Engineer: The site on this target, the IIA component of a mannose/fructose/sorbose family PTS system from Bacillota, mixes exposed phenylalanines and a methionine with charged and polar groups. How does a binder cover the greasy parts without stranding the polar ones away from water?

The target sequence is: MTGLIICGHGDFAAGMYSSLKLLNGECEHLVCISFQEGTSFEDLCDTVNKEVERFIDGNVIILTDLPGGSPFKAAAMATFQYDYARAVTGTNFPLLLDLVLSRDYAEDVDQLLDQSIDNAREALMKMSLEQ

The starting minibinder, 91 residues long, is: MSEAERLRRAALAGVRTVTREVDRLKREHGGTIAAYPELRRRFEELRAAVARLSEEAKDPDVSNEALSSLAADRHAETYELLVDVRRAASQ

Folding the sequences together gives this model.
């Protein structure tokens, strides 16, 4: 079983889940963590680690919004500590959706994540004009 | 394994991870980094900071949480630099 944690600034996670719920319905094993103004980095790390620990019997992928921000750093620290945790940054909605749809059919979390990232990068495209 | 041992392993894994990523950044993007003085300066500062972190990791008195946090900081700096390097390469 592969859990998903969405961790980003402000309403990034809640907004992503709101869109996902509209298209896919309620999702089990998916947690949203918000980094708000006033949240200490230590508190964010504690929250991330607690949620990661809930998936000790499987794998967990932490989806973060931006490289270098506090959600990114907290996710990195979790991957240092929990060998069943993976992290990704620069999350777009196609990445989240692809993971939700694919995670139950994958045996290798690294292969799952690599493939879903490739799919998400190809989904970000400039729409053709006049074609 | 004790909690202290587990936390030390995590901290050292973080240091190894960022070291590997800085090496990869140089290997895959060294030409672009060398072509832009500001990117070159940022890369050399990052490499020096990672080298100092690796030396601190040898000192058992440096806390595991401090090492992990510093490794995460260097990790973030590596990815921020990678973004700017890729942007420069596309010009």
């Amino acid at each position: 079983m592969t859990g998903l944690i969405i961790c980003g600034h402000g309403d990034f996670a809640a907004g992503m889940y709101s869109s996902l719920k509209l298209l896919n319905g309620e999702c089990e094993h998916l947690v949203c963590i918000s980094f708000q103004e006033g949240t200490s980095f230590e508190d964010l790390c504690d929250t991330v680690n607690k949620e990661v620990e809930r998936f000790i019997d499987g794998n967990v992928i932490i989806l973060t919004d931006l490289p270098g921000g506090s959600p990114f750093k907290a996710a990195a620290m979790a991957t240092f500590q929990y060998d069943y945790a993976r992290a990704v940054t620069g999350t777009n909605f196609p990445l989240l959706l692809d993971l939700v749809l694919s995670r139950d059919y994958a045996e290798d979390v690294d292969q799952l994540l690599d493939q879903s990232i490739d799919n998400a990068r190809e989904a970000l495209m400039k729409m053709s004009l006049e074609q | 394994m004790s909690e202290a041992e587990r936390l030390r392993r995590a901290a050292l894994a973080g240091v190894r991870t960022v070291t590997r990523e800085v090496d990869r950044l140089k290997r895959e993007h060294g030409g672009t980094i060398a072509a832009y003085p500001e990117l070159r300066r940022r890369f050399e500062e990052l490499r020096a900071a990672v080298a100092r972190l690796s030396e601190e990791a040898k000192d058992p008195d440096v806390s595991n949480e401090a090492l992990s946090s510093l490794a995460a900081d260097r990790h973030a700096e590596t990815y921020e630099l990678l973004v700017d390097v890729r942007r420069a390469a596309s010009q």

Analyst: The structures and outcomes here are all computed predictions, with no binding measurements behind them. The site comprises a target helix carrying Phe72, Lys73, Met77, Phe80 and Gln81, plus nearby loop residues such as Pro67 and Gly68. The binder meets it with its first and third helices. Each design is compared with the parent, meaning the best design up to that point.

Engineer: Does changing the binder's serine 68 to isoleucine lose or gain affinity?

Analyst: It is predicted to gain a great deal. Ser68, on the third helix, only grazes the target's Met77 and Phe80, whereas Ile68 settles against Met77. A branched hydrocarbon probably covers that nonpolar methionine better than a small hydroxyl side chain can. This design becomes the parent.

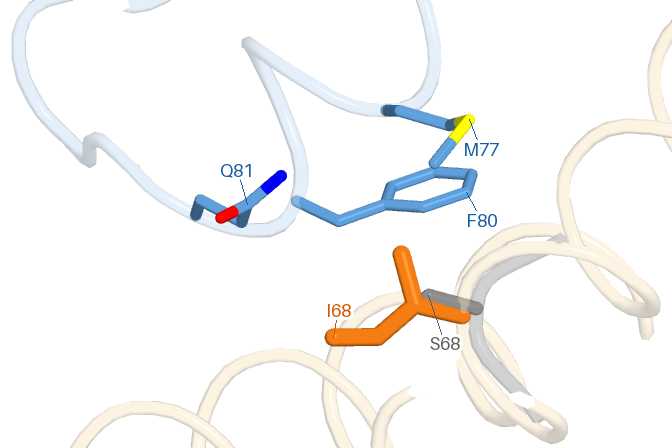
Serine 68 to isoleucine, with the old side chain gray, the new one orange, and the target's Met77, Phe80 and Gln81 blue. In every panel, a dashed line is a polar contact in that particular model; only those that persist from model to model count as bonds in the text.

Engineer: Is binding lower or higher after valine 83 to glutamate?

Analyst: Lower, in the prediction. Both side chains reach from the binder's third helix to the target's Pro67, so the contact survives. The likely cost is setting a carboxylate, which prefers water, against a nonpolar ring. Valine stays.

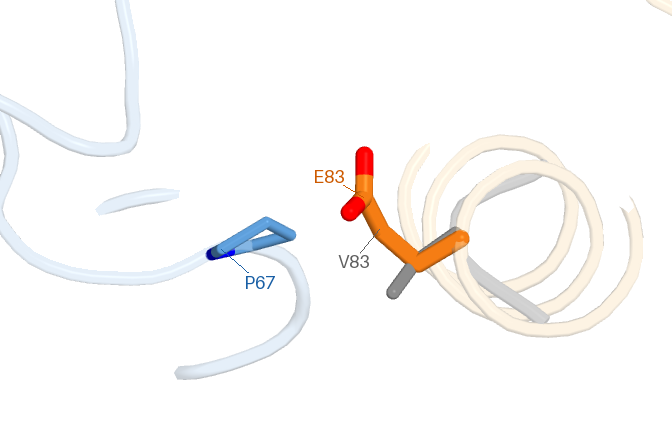
Valine 83 to glutamate, beside the target's Pro67.

Engineer: Should glutamate 80 to aspartate be avoided?

Analyst: Yes, predicted binding drops sharply. Glu80, on the binder's third helix, rests against the target's Gly68, while Asp80 hardly reaches that glycine or the neighboring Pro67. The charge is unchanged, which suggests that the missing methylene group matters for fitting against this loop.

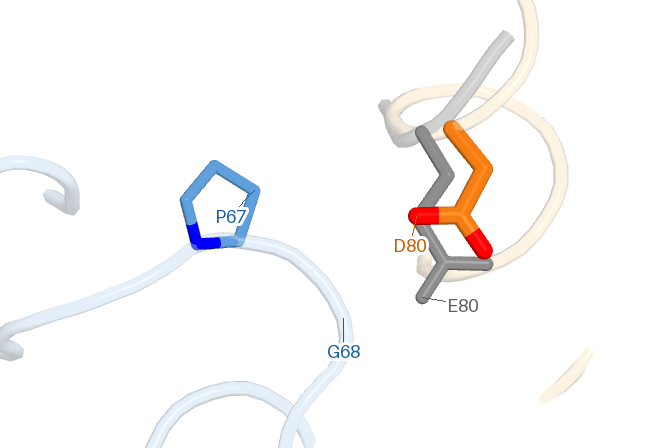
Glutamate 80 to aspartate, near the target's Pro67 and Gly68.

Engineer: Briefly, what does alanine 76 to histidine do to binding?

Analyst: It is predicted to impair it severely. The binder's Ala76, on the third helix, nestles among the target's Gly68, Phe72 and Lys73. With histidine there, the binder cannot be placed reliably. My inference is that a space suited to a methyl group cannot take a ring.

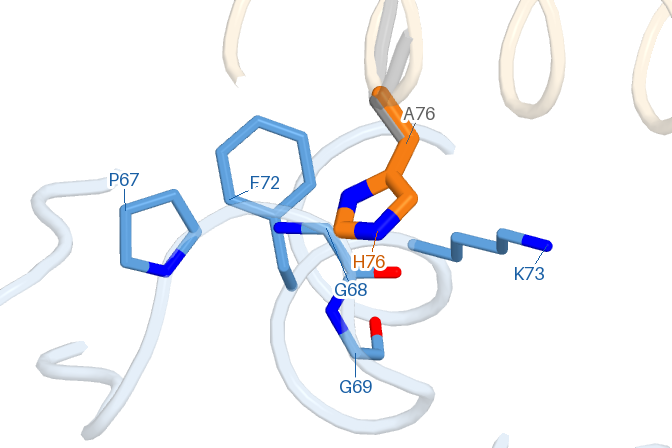
Alanine 76 to histidine, laid onto the parent's pose, with the target's Gly68, Phe72 and Lys73.

Engineer: On the first helix, does alanine 13 to tyrosine lose or gain affinity?

Analyst: It loses heavily in the prediction. The binder's Ala13 only brushes the target's Phe80, and the tyrosine design has no dependable bound arrangement. A bulky, rigid ring may be hard to accommodate here, though there are no trustworthy new contacts to show why.

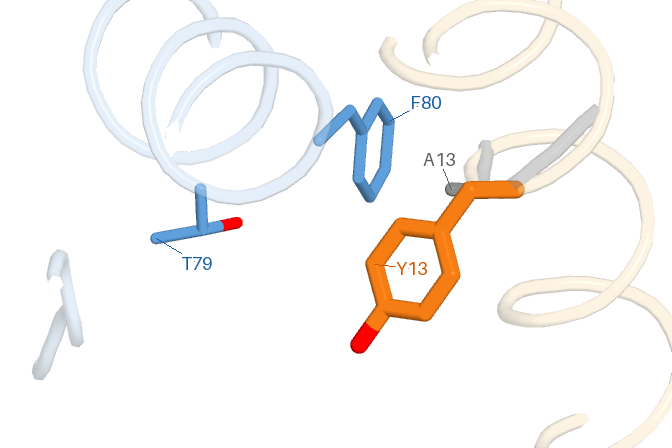
Alanine 13 to tyrosine, with the target's Thr79 and Phe80.

Engineer: Is binding lower or higher with alanine 10 to arginine?

Analyst: Much lower, as modelled. Ala10, on the binder's first helix, lies against the target's Phe80 and Gln81 in the parent. Arginine leaves the docking uncertain. Plausibly its long, charged side chain prevents the close approach that alanine allows.

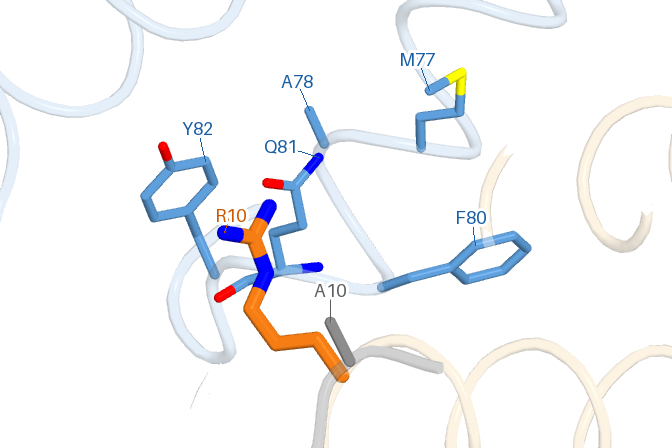
Alanine 10 to arginine, superimposed on the parent's pose, near the target's Met77, Phe80 and Gln81.

Engineer: Is alanine 72 to isoleucine a substitution to avoid?

Analyst: Yes, computed binding falls a long way. In the parent, Ala72 on the binder's third helix sits against the target's Met77. Ile72 instead meets the target's Gly68, Phe72 and Lys73, with the binder docked differently. The extra bulk seems to displace the binder, so these new contacts do not simply add to the old interface.

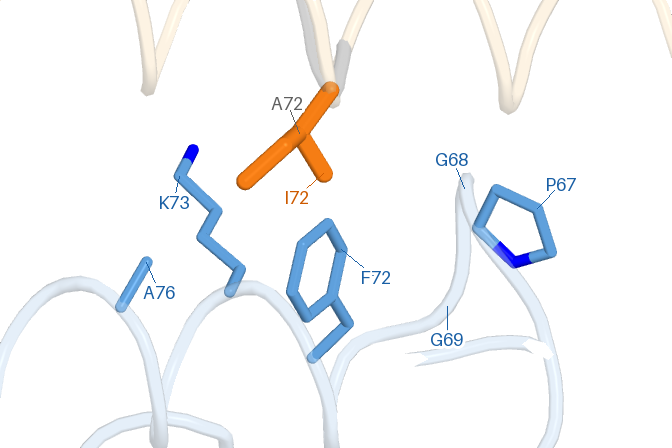
Alanine 72 to isoleucine, with the parent laid onto the new pose, near the target's Gly68, Phe72 and Lys73.

Engineer: In short, how does glutamate 80 to histidine affect binding?

Analyst: It is expected to weaken it greatly. The binder's His80 lies against the target's Gly68 just as Glu80 does, so the contacts do not explain the loss. Taken with the aspartate result, it hints that glutamate's combination of reach, flexibility and charge matters.

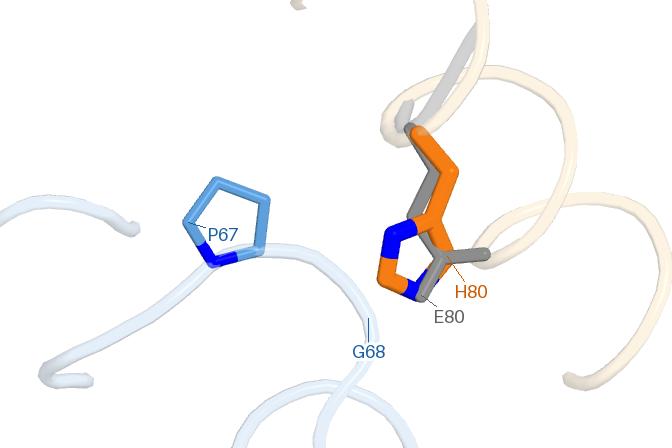
Glutamate 80 to histidine, beside the target's Pro67 and Gly68.

Engineer: Does aspartate 73 to glutamine lose or gain affinity against the parent?

Analyst: It loses a lot of predicted affinity. Asp73, on the binder's third helix, forms a salt bridge with the target's Lys73. Glutamine offers that lysine a hydrogen bond instead. A longer, neutral amide appears to be a poor replacement for a compact pairing of opposite charges.

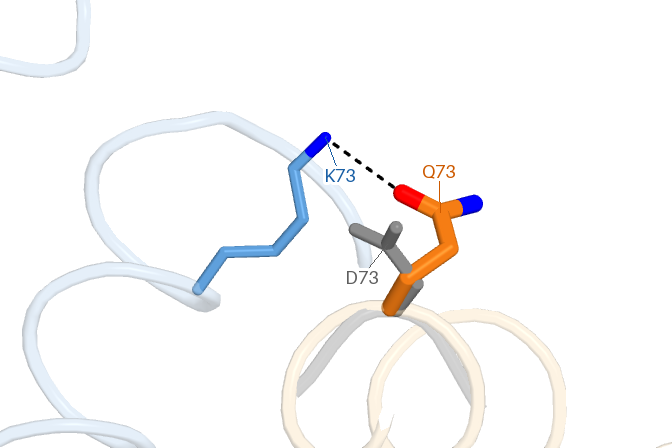
Aspartate 73 to glutamine, with the target's Lys73.

Engineer: And after aspartate 73 to glutamate, is binding lower or higher?

Analyst: It is predicted to be lower. The binder's Glu73 keeps the salt bridge to the target's Lys73 and also lies along its side chain, so no lost contact accounts for the drop. Perhaps the longer side chain pairs in a less favorable geometry, or gives up more freedom to do so.

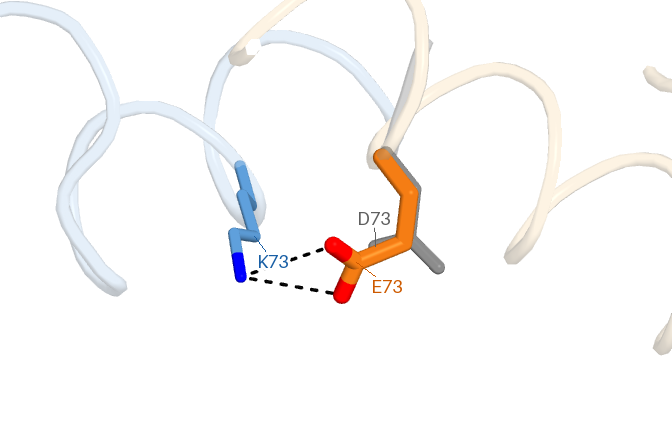
Aspartate 73 to glutamate, beside the target's Lys73.

Engineer: Should aspartate 73 to phenylalanine be avoided?

Analyst: Yes, modelled binding drops. The binder's Phe73 leans on the target's Lys73 but cannot form a salt bridge. Contact between the ring and the lysine may partly compensate, which could explain why it fares less badly than glutamine. The parent keeps aspartate.

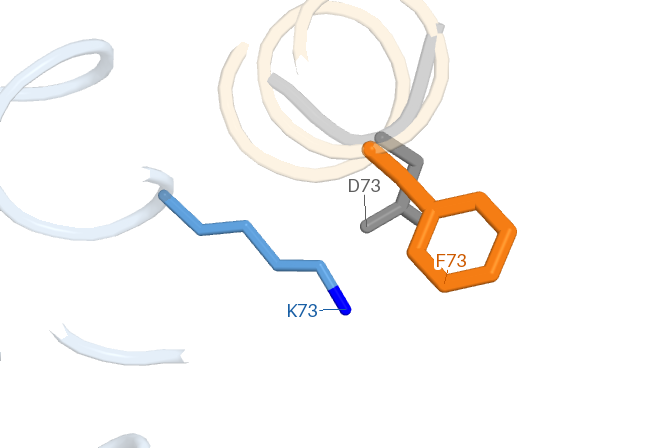
Aspartate 73 to phenylalanine, next to the target's Lys73.

Engineer: Briefly, alanine 76 to glutamate and binding?

Analyst: The prediction is a large loss. The binder's Ala76 fits against the target's Gly68, Phe72 and Lys73, but no credible complex emerges with glutamate. Even with a lysine nearby to attract it, glutamate fares like histidine, pointing to size as the probable limit.

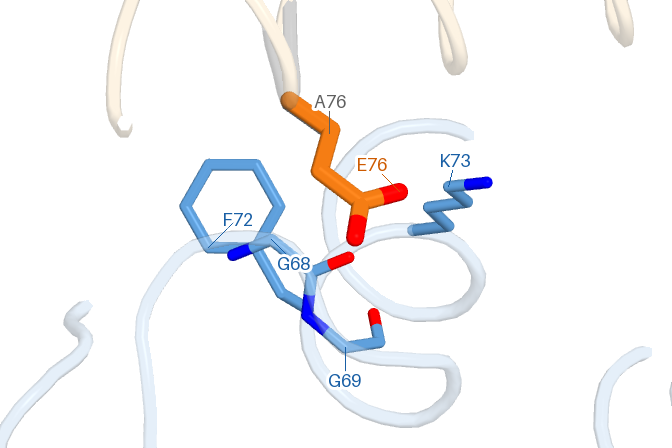
Alanine 76 to glutamate, laid onto the parent's pose, among the target's Gly68, Gly69, Phe72 and Lys73.

Engineer: Does alanine 13 to lysine lose or gain affinity?

Analyst: It gains predicted affinity. Where the binder's Ala13 scarcely meets the target's Phe80, Lys13 lies against that ring, donates a hydrogen bond to the backbone of the target's Thr79, and forms a salt bridge with the target's Asp83. Unlike tyrosine, lysine has a slender hydrocarbon stem and a positive tip, which seem to match this mixed surface. This design, which also carries Ile68, becomes the parent.

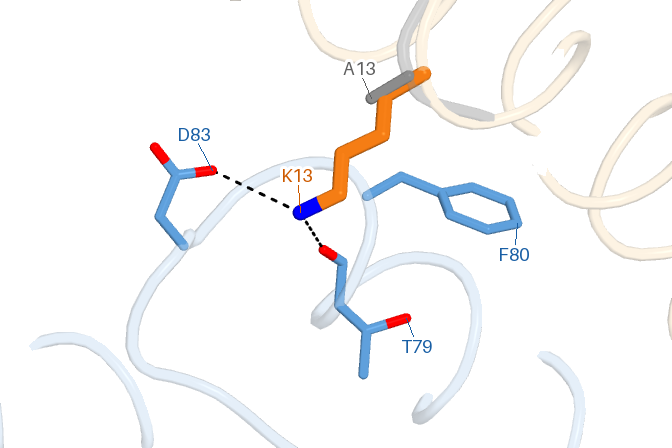
Alanine 13 to lysine, with the target's Thr79, Phe80 and Asp83.

Engineer: Is binding lower or higher after serine 69 to glutamate?

Analyst: Neither; the prediction is essentially the same. Ser69, on the binder's third helix, skims the target's Met77, while Glu69 rests on the target's Phe41. Any benefit from that contact may be offset by bringing a charge near a nonpolar ring. The substitution is not carried forward.

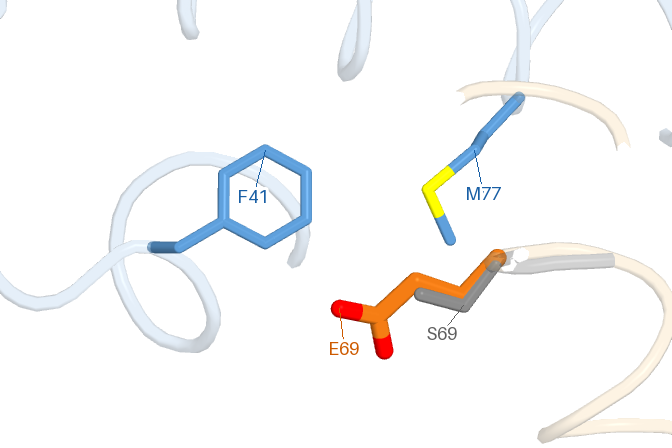
Serine 69 to glutamate, with the target's Phe41 and Met77.

Engineer: Should lysine 13 to leucine be avoided?

Analyst: Yes, binding is predicted to drop. The binder's Leu13 still covers the target's Phe80, but the hydrogen bond to Thr79 and the salt bridge to Asp83 on the target are gone. The binder's Ala71 also loses its contact with that phenylalanine. Lysine's charged tip therefore probably contributes, and lysine stays.

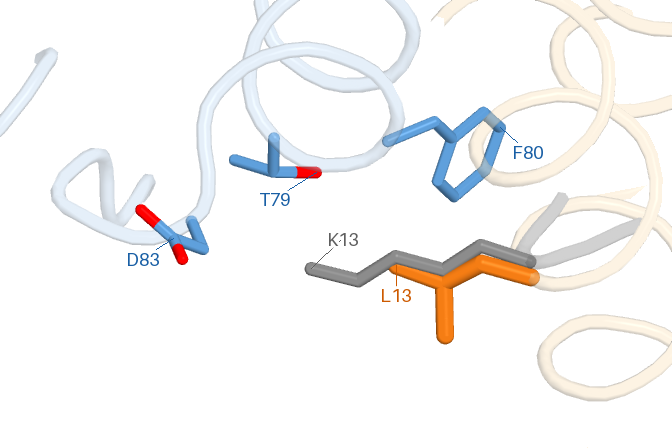
Lysine 13 to leucine, near the target's Thr79, Phe80 and Asp83.

Engineer: In brief, what does alanine 71 to tryptophan do?

Analyst: It badly impairs computed binding. Ala71, on the binder's third helix, touches the target's Phe80 in the parent, and with tryptophan the binder's placement becomes unreliable. There is probably no room for a double ring where a methyl group already reaches the target.

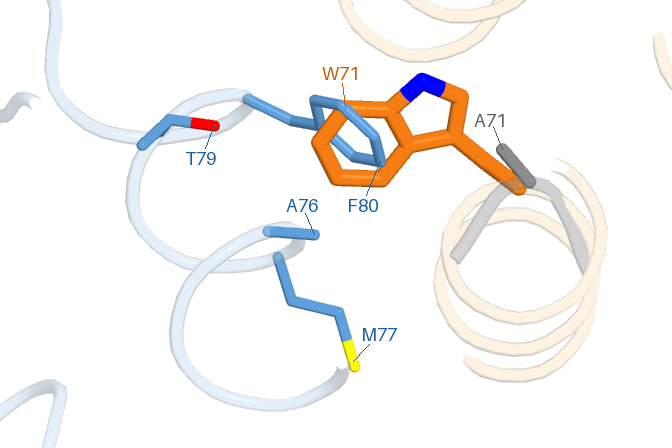
Alanine 71 to tryptophan, superimposed on the parent's pose, with the target's Ala76, Met77, Thr79 and Phe80.

Engineer: Does leucine 7 to isoleucine lose or gain affinity?

Analyst: Neither, as far as the prediction shows. Leu7, on the binder's first helix, has only a glancing contact with the target's Gln81, and Ile7 has no consistent one. This peripheral position seems to have little to lose. The parent keeps leucine.

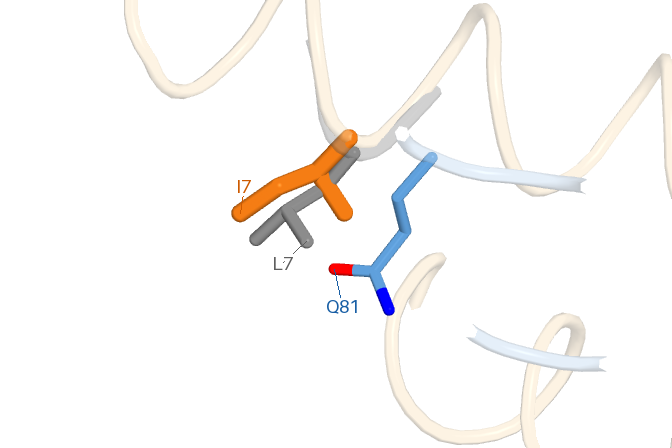
Leucine 7 to isoleucine, with the target's Gln81.

Engineer: Is binding lower or higher with valine 83 to alanine?

Analyst: Lower, as computed. The binder's Val83 rests on the target's Pro67, whereas Ala83 makes no lasting contact with the target. Together with the glutamate result here, this suggests that the proline is best met by a nonpolar side chain large enough to reach it.

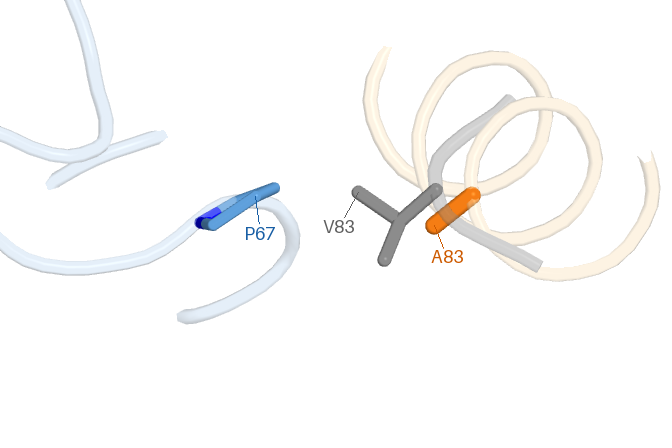
Valine 83 to alanine, with the target's Pro67.

Engineer: Should histidine 75 to leucine be avoided?

Analyst: No, it boosts predicted binding. His75, on the binder's third helix, contacts the target's Phe72, while Leu75 touches both Phe72 and Phe80. Replacing a polar ring with a hydrocarbon probably joins the two phenylalanines into a more continuous buried patch. The substitution is kept.

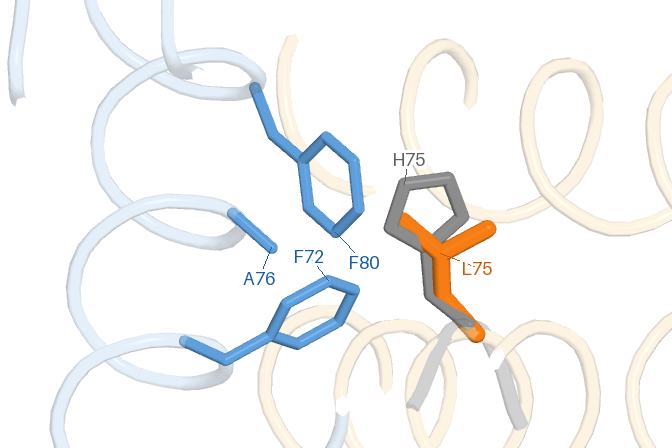
Histidine 75 to leucine, among the target's Phe72, Ala76 and Phe80.

Engineer: Which design ranks best overall?

Analyst: The one combining serine 68 to isoleucine, alanine 13 to lysine and histidine 75 to leucine. It is predicted to bind far better than the start, with a confidently modelled interface.

Its sequence is: MSEAERLRRAALKGVRTVTREVDRLKREHGGTIAAYPELRRRFEELRAAVARLSEEAKDPDVSNEALISLAADRLAETYELLVDVRRAASQ

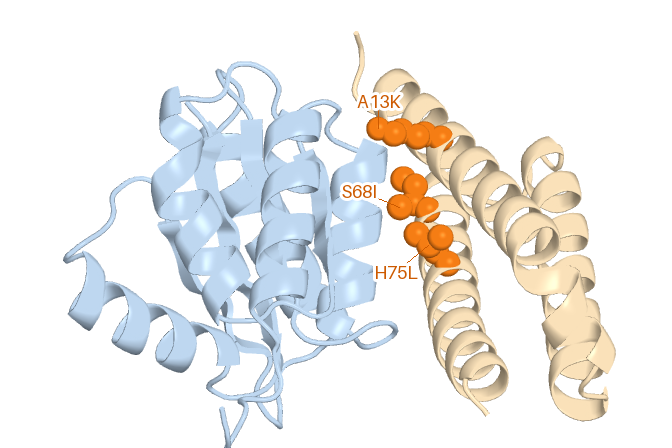
The whole final complex, with the target pale blue, the binder pale orange, and the side chains that differ from the start as orange spheres.

Engineer: What does this target want from a binder?

Analyst: The predictions favor medium-sized hydrocarbon side chains over its nonpolar residues: the binder's Ile68 on the target's Met77, Leu75 across the target's Phe72 and Phe80, and Val83 on the target's Pro67. The binder's Thr17 and Tyr79 also cover those phenylalanines, though no design tests them.

They also favor charged side chains of particular lengths. The binder's Lys13 crosses the target's Phe80 to reach its Thr79 backbone and Asp83, which also pairs with the binder's untested Arg9. The binder's Asp73 suits the target's Lys73, and the binder's Glu80 suits the target's Gly68. Exchanging either acid for the other lowers predicted binding.

Where the surfaces come close, the predictions favor keeping alanine, at binder positions 10, 71, 72 and 76. They weigh against bulk at those positions, a charged or undersized side chain facing the proline, and giving up the salt bridges made by the binder's Lys13 and Asp73.